The target was the antitoxin HicB from an Actinomycetes bacterium, possibly a single domain of it. The site combined a helix, neighbouring strands and nearby loops, and the binder was a 115-residue nanobody.

Target sequence: MVEVVERKTYHVDAYQDDKWWVLQVQEMPNAISQVKSLDQADEWIREAINIVSDEPEDSFDVVIIPVVGEELEAALAEAREFAAELDQFQQRMARMSRSVVHELSKLNIKGKDIAAILKVSPQRVSQLLKGNK

Starting nanobody: EVQLVESGGGLVQAGESLRLSCAASGSTDDQESVGWYRQPPGKQREGVAAIQGNDYTIYAESVKGRFAISKANAKNTVYLQMNSLRPEDTAVYYCKVMDKSGQYWGQGTQVTVSS

Predicted structure:
Amino acid sequence: MVEVVERKTYHVDAYQDDKWWVLQVQEMPNAISQVKSLDQADEWIREAINIVSDEPEDSFDVVIIPVVGEELEAALAEAREFAAELDQFQQRMARMSRSVVHELSKLNIKGKDIAAILKVSPQRVSQLLKGNK
Amino acid sequence: EVQLVESGGGLVQAGESLRLSCAASGSTDDQESVGWYRQPPGKQREGVAAIQGNDYTIYAESVKGRFAISKANAKNTVYLQMNSLRPEDTAVYYCKVMDKSGQYWGQGTQVTVSS
């Protein structure tokens, strides 16, 4: 019998303690490790998870979450929130532009003129039409 | 280049103890994971215990409370103390070292626990 198993994601908090980053798996409290550099965190914590749970190291995903102190965390959270808002505005603008380009195309307005109307490149108009057709 | 030599395996009765040693030679980084894996007969290799970073120890649930990993930094040697051995602990035990340059494995030492 073949069992379909959902791929787990483990969330790993990385706390700075002197010259070390202490890695704590949120979903697995007894999987704790230490590394001197965050670029090694993924490999080390996968070994820890494998030993504790007997899950193969390549059978799950790992997200490393550096924890950098309350004041800096607040600033980082605010910056991430603004970046997310910017991304949402950019996605909304792209959807609106795509809708307008599609409607102008239905009126048999050529791509060159559509570009002039929207003040974007003809290449951008072509990209927007590709996403609708 | 890291070379690993395991020793201390053998045949014992259930309930007895064994101590495995792993001697490392060559240069090792100050950021390393040193541990023990085992391969039971007809099964996949599985993790047993490791020391990562600055003496943090990790154990498989099946051996927690019975096995103890330790190291002697002056001798570049890691030990696995195996107490209250059970027939299901029968396996080839491998030493593993992981550092920035890669993963290194020993040749293995057989541990057999008879009932």

Residues are numbered sequentially along each chain, not by an antibody scheme. All structures and outcomes here were predicted by computer, and real binding may differ. Each candidate was made from, and compared with, the best design so far, called the parent sequence. Edits always refer to the nanobody.

## Candidate 1: D30L and K96Y

Both edits removed a charge. D30 in CDR1 had formed a salt bridge with target K36, and K96 in CDR3 another with target E47. The candidate was predicted to bind far worse and had no reliable pose. Losing two charge pairs was a plausible cause, though their shares could not be separated.

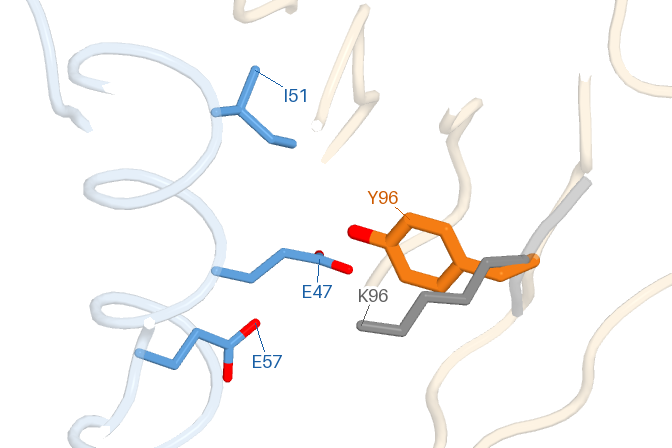
K96Y laid onto the parent's pose near target E47, I51 and E57, with the old side chain gray, the new one orange and target residues blue. Dashes in these pictures mark polar contacts in a single prediction; a bond that most other predictions lack is treated as absent in the text.

## Candidate 2: S33A and I58R

The nanobody's S33, in CDR1, had touched target W44 and hydrogen-bonded to target E47, while I58 in CDR2 rested on target A48 and I51. This pair came out far behind in the prediction, with its placement uncertain. Alanine lacks the hydroxyl and arginine brings charge to a nonpolar patch, so either could have been responsible.

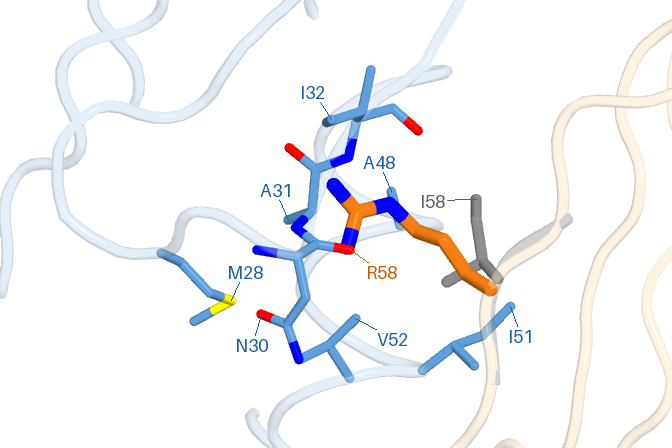
I58R laid onto the parent's pose near target I32, A48, I51 and V52.

## Candidate 3: Q31N and Q52N

Two glutamines were shortened by one carbon. Q31 in CDR1 had lain against target V35, K36, Q40 and W44, hydrogen-bonding to the K36 backbone. Q52 in CDR2 had hydrogen-bonded to target S33, E47 and the backbone of W44, against which it also packed. The edits were predicted to impair binding severely, and no dependable complex emerged. The shorter amides perhaps could not reach their partners.

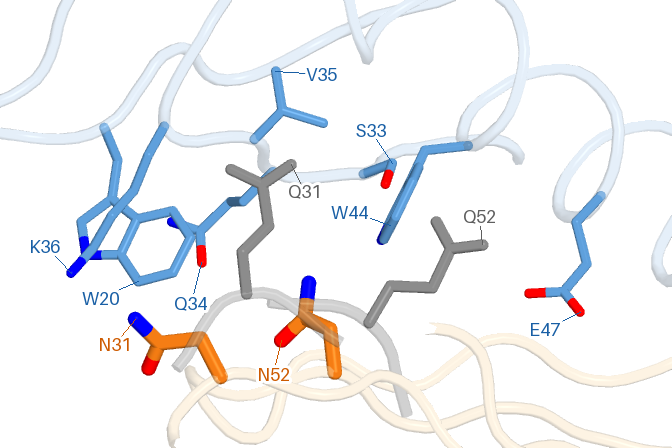
Q31N and Q52N laid onto the parent's pose near target S33, K36, W44 and E47.

## Candidate 4: D99Q

D99 in CDR3 had only grazed target W44. The candidate was predicted to bind better and became the parent sequence.

Glutamine made equally little contact, but its neighbours changed. Nanobody K96 gained a salt bridge with target E57, K100 met target Q40, and Q103 hydrogen-bonded to target E43. Nanobody Q31 left target Q40, and N54 lost a backbone hydrogen bond with target Q34. Removing a negative charge may have helped CDR3 settle against the acidic helix.

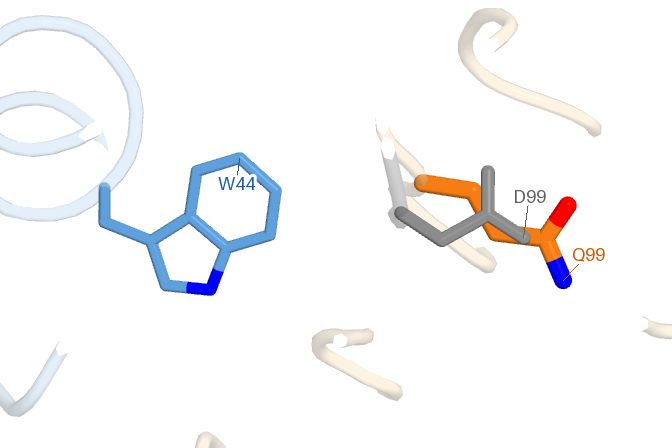
D99Q beside target W44.

## Candidate 5: M98L

M98 in CDR3 had packed against target E43, W44 and E47. Leucine came out about level in the prediction, so the parent sequence stayed. It kept all three contacts, although nanobody Q103 lost its hydrogen bond to target E43. Either nonpolar side chain apparently suited this spot.

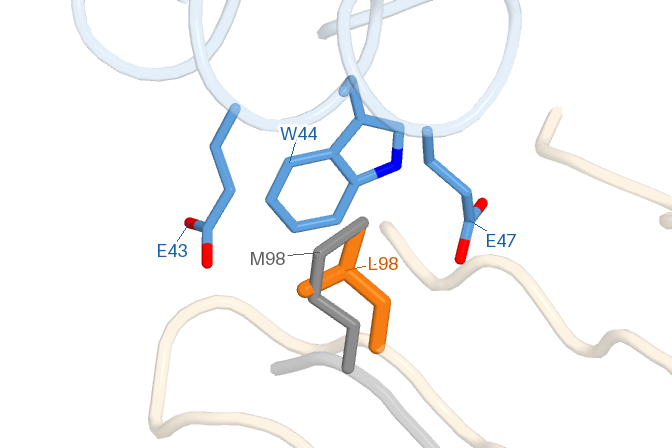
M98L against target E43, W44 and E47.

## Candidate 6: A50P

A50 in CDR2 had sat at the edge of contact with target E47 and I51. Proline was predicted to bind far worse, leaving no trustworthy pose. Such faint contacts did not explain this, but proline restricts the backbone and may have distorted the start of CDR2.

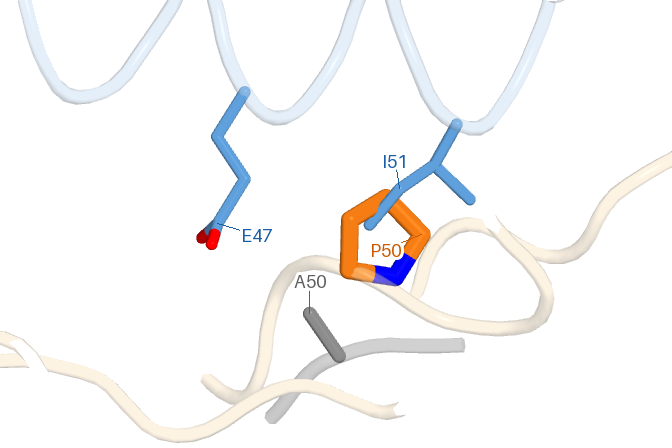
A50P laid onto the parent's pose near target E47 and I51.

## Candidate 7: Q52T

This edit replaced the glutamine that had hydrogen-bonded to target S33, E47 and the W44 backbone. The candidate fell far behind in the prediction and could not be placed with confidence. Threonine, like the earlier asparagine, is shorter than glutamine, which suggested that reach mattered here.

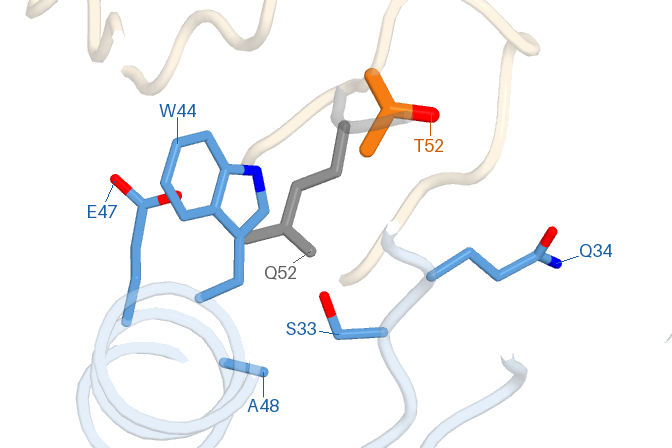
Q52T laid onto the parent's pose near target S33, W44 and E47.

## Candidate 8: Y59R

Y59 in CDR2 had brushed target I51 and V52. Arginine was predicted to impair binding and was dropped. Its own contacts were just as faint. Nanobody Q31 gained packing on target K36, but K96 lost its salt bridge with target E57, hinting at an indirect effect.

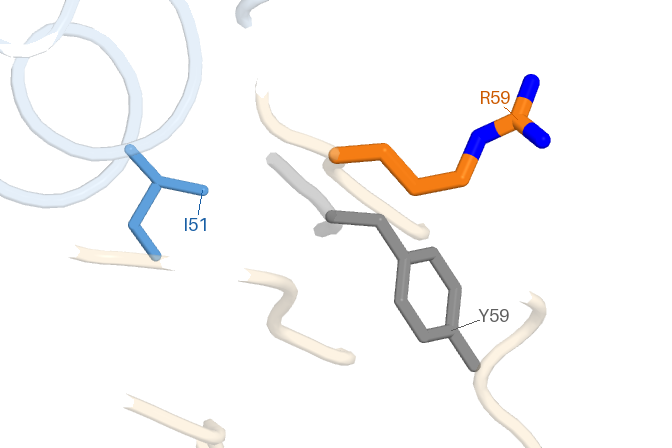
Y59R beside target I51.

## Candidate 9: Y59N

The same tyrosine, scarcely in contact with target I51 and V52, was exchanged for a small neutral amide. The candidate was predicted to bind worse. Asparagine added no contact, and the bridge from nanobody K96 to target E57 again disappeared. Since charged and neutral replacements both did this, tyrosine may have helped hold the nanobody in position.

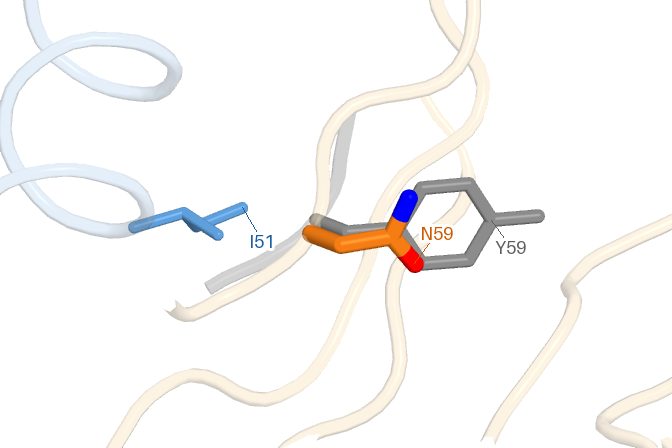
Y59N beside target I51.

## Candidate 10: D30Q and Y59W

In this parent sequence, D30 made only marginal contact with target K36, as did Y59 with target I51 and V52. The pair came out far behind in the prediction, without a credible pose. The old contacts offered little explanation, though the lost charge or tryptophan's bulk might have contributed.

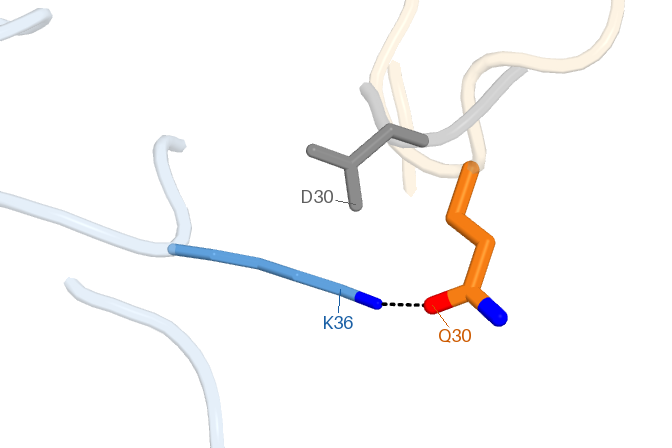
D30Q beside target K36.

## Candidate 11: Q31N and Q52N

The double shortening was repeated on the parent sequence carrying D99Q. Here Q31 had packed on target W20, V35 and W44 and bonded to the K36 backbone, while Q52 retained its original partners. Once more the edits were predicted to impair binding greatly, and the pose was unreliable. D99Q evidently did not compensate for them.

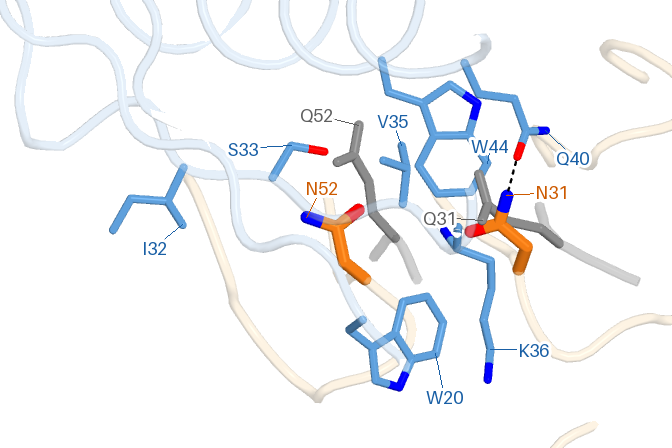
Q31N and Q52N among target W20, S33, V35, K36 and W44.

## Candidate 12: Q31I and K100A

Q31 had supplied that same packing and backbone hydrogen bond, and K100 in CDR3 had leaned on target Q40. The candidate was predicted to bind much worse, with no convincing placement. Isoleucine's side chain cannot hydrogen-bond and alanine has little reach, so either loss could have mattered.

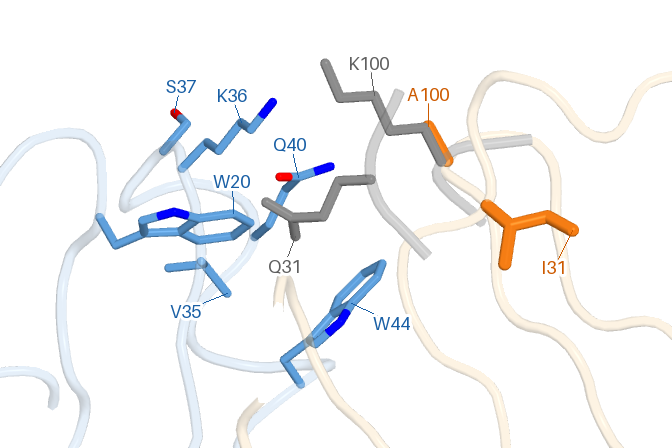
Q31I and K100A laid onto the parent's pose near target W20, K36, Q40 and W44.

## Candidate 13: G53P

G53 in CDR2 had hardly touched target W20 and Q34. Proline came out ahead in the prediction and was carried forward.

Its ring packed against target W20, Q34 and W44. Nanobody Q52 traded its hydrogen bonds to target S33 and E47 for packing on target I32 and a bond to that residue's backbone. Framework E61 gained a backbone-to-backbone hydrogen bond with target V52, while nanobody S33 left target W44. Proline probably filled space beside the tryptophans and stiffened the loop in a useful shape.

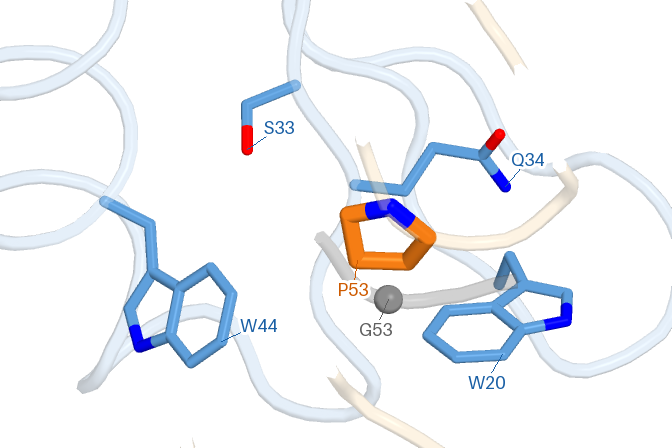
G53P against target W20, Q34 and W44.

## Candidate 14: Q52T and M98L

Q52 now lay on target I32 and S33 and bonded to the I32 backbone, while M98 rested on target E43, W44 and E47. The pair was predicted to bind far worse.

Threonine hydrogen-bonded to target Q34 instead, and leucine lost target E47. Nanobody P53 came off target Q34, and E61 lost its backbone bond with target V52. The single edits on the previous parent sequence pointed to Q52T as the likelier cause.

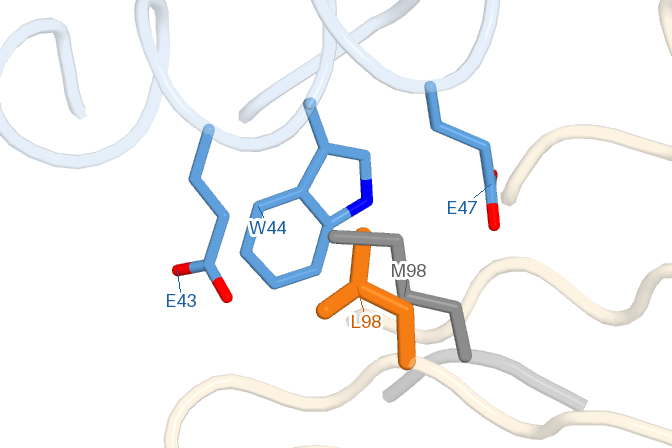
M98L beside target E43, W44 and E47.

## Candidate 15: D30H and Q52T

In this parent sequence D30 had formed a salt bridge with target K36, and Q52 had engaged target I32 and S33. The edits were predicted to impair binding heavily, and the pose was left in doubt. Threonine may have sufficed to cause this, so histidine's effect remained unknown.

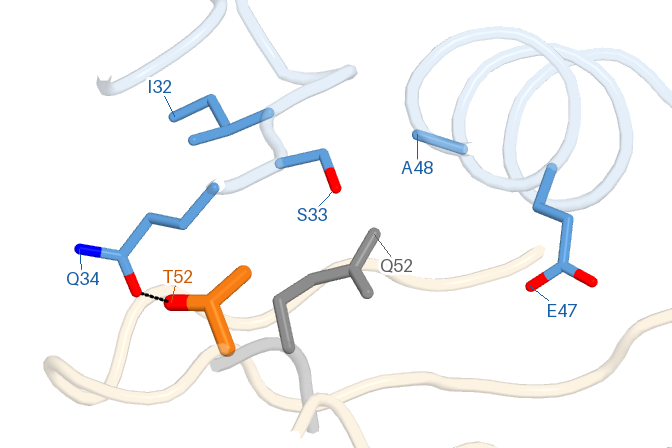
Q52T near target I32, S33 and Q34.

## Candidate 16: N54D

N54 in CDR2 had packed on target Q34. Aspartate came out far behind in the prediction. It touched target W20 instead, and nanobody E61 lost its backbone bond with target V52. The two side chains are nearly the same size, so negative charge beside the tryptophan, with target D17 nearby, was the likely problem.

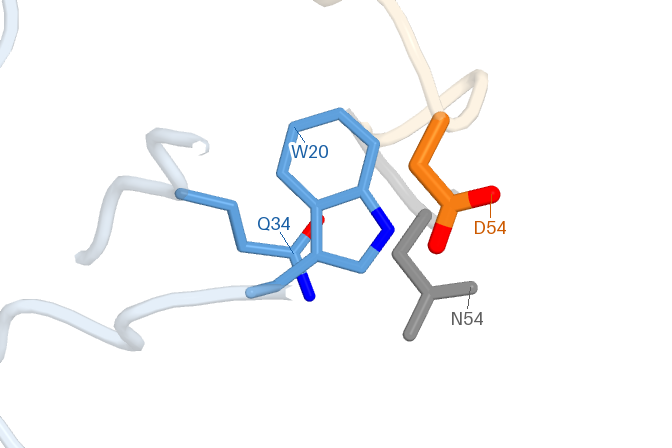
N54D beside target W20 and Q34.

## Candidate 17: N54L and Q103R

N54 had rested on target Q34, and Q103 in CDR3 had only skimmed target E43. The candidate was predicted to bind better and replaced the parent sequence.

Leucine packed on both target W20 and Q34, and its backbone hydrogen-bonded to Q34. Arginine formed a salt bridge with target E57. Both changes made chemical sense, but neither was tested alone.

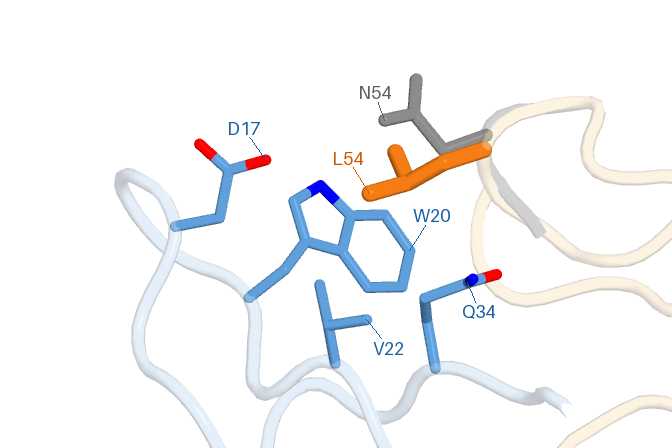
N54L near target D17, W20, V22 and Q34.

## The best design and what the target wants

Candidate 17 was the best overall, carrying G53P, N54L, D99Q and Q103R. It was predicted to bind far better than the starting nanobody, with a confidently modelled interface.

Final nanobody: EVQLVESGGGLVQAGESLRLSCAASGSTDDQESVGWYRQPPGKQREGVAAIQPLDYTIYAESVKGRFAISKANAKNTVYLQMNSLRPEDTAVYYCKVMQKSGRYWGQGTQVTVSS

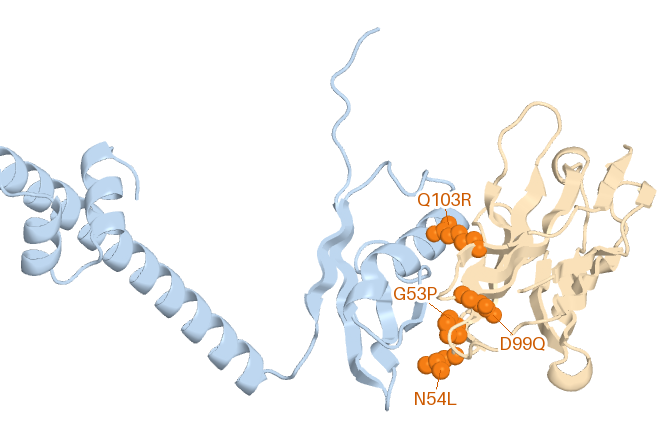
The final complex, with the target pale blue, the nanobody pale orange and side chains that differ from the start as orange spheres.

The predictions favored nonpolar cover for the target's tryptophans: P53 and L54 by target W20, and methionine or leucine at nanobody position 98 by target W44. They also favored glutamine at position 52, reaching the backbone of target I32. Nanobody Q31 and D30 met target K36, S33 bonded to target E47, and I58 covered target A48 and I51, although these positions were only ever edited in pairs.

Toward the target's acidic residues, the predictions favored a positive CDR3, with K96 facing target E47, R103 facing target E57 and a neutral residue at position 99. They argued against shortening Q52, placing aspartate at 54 or proline at 50, and replacing Y59, even though those last two positions made almost no contact with the target.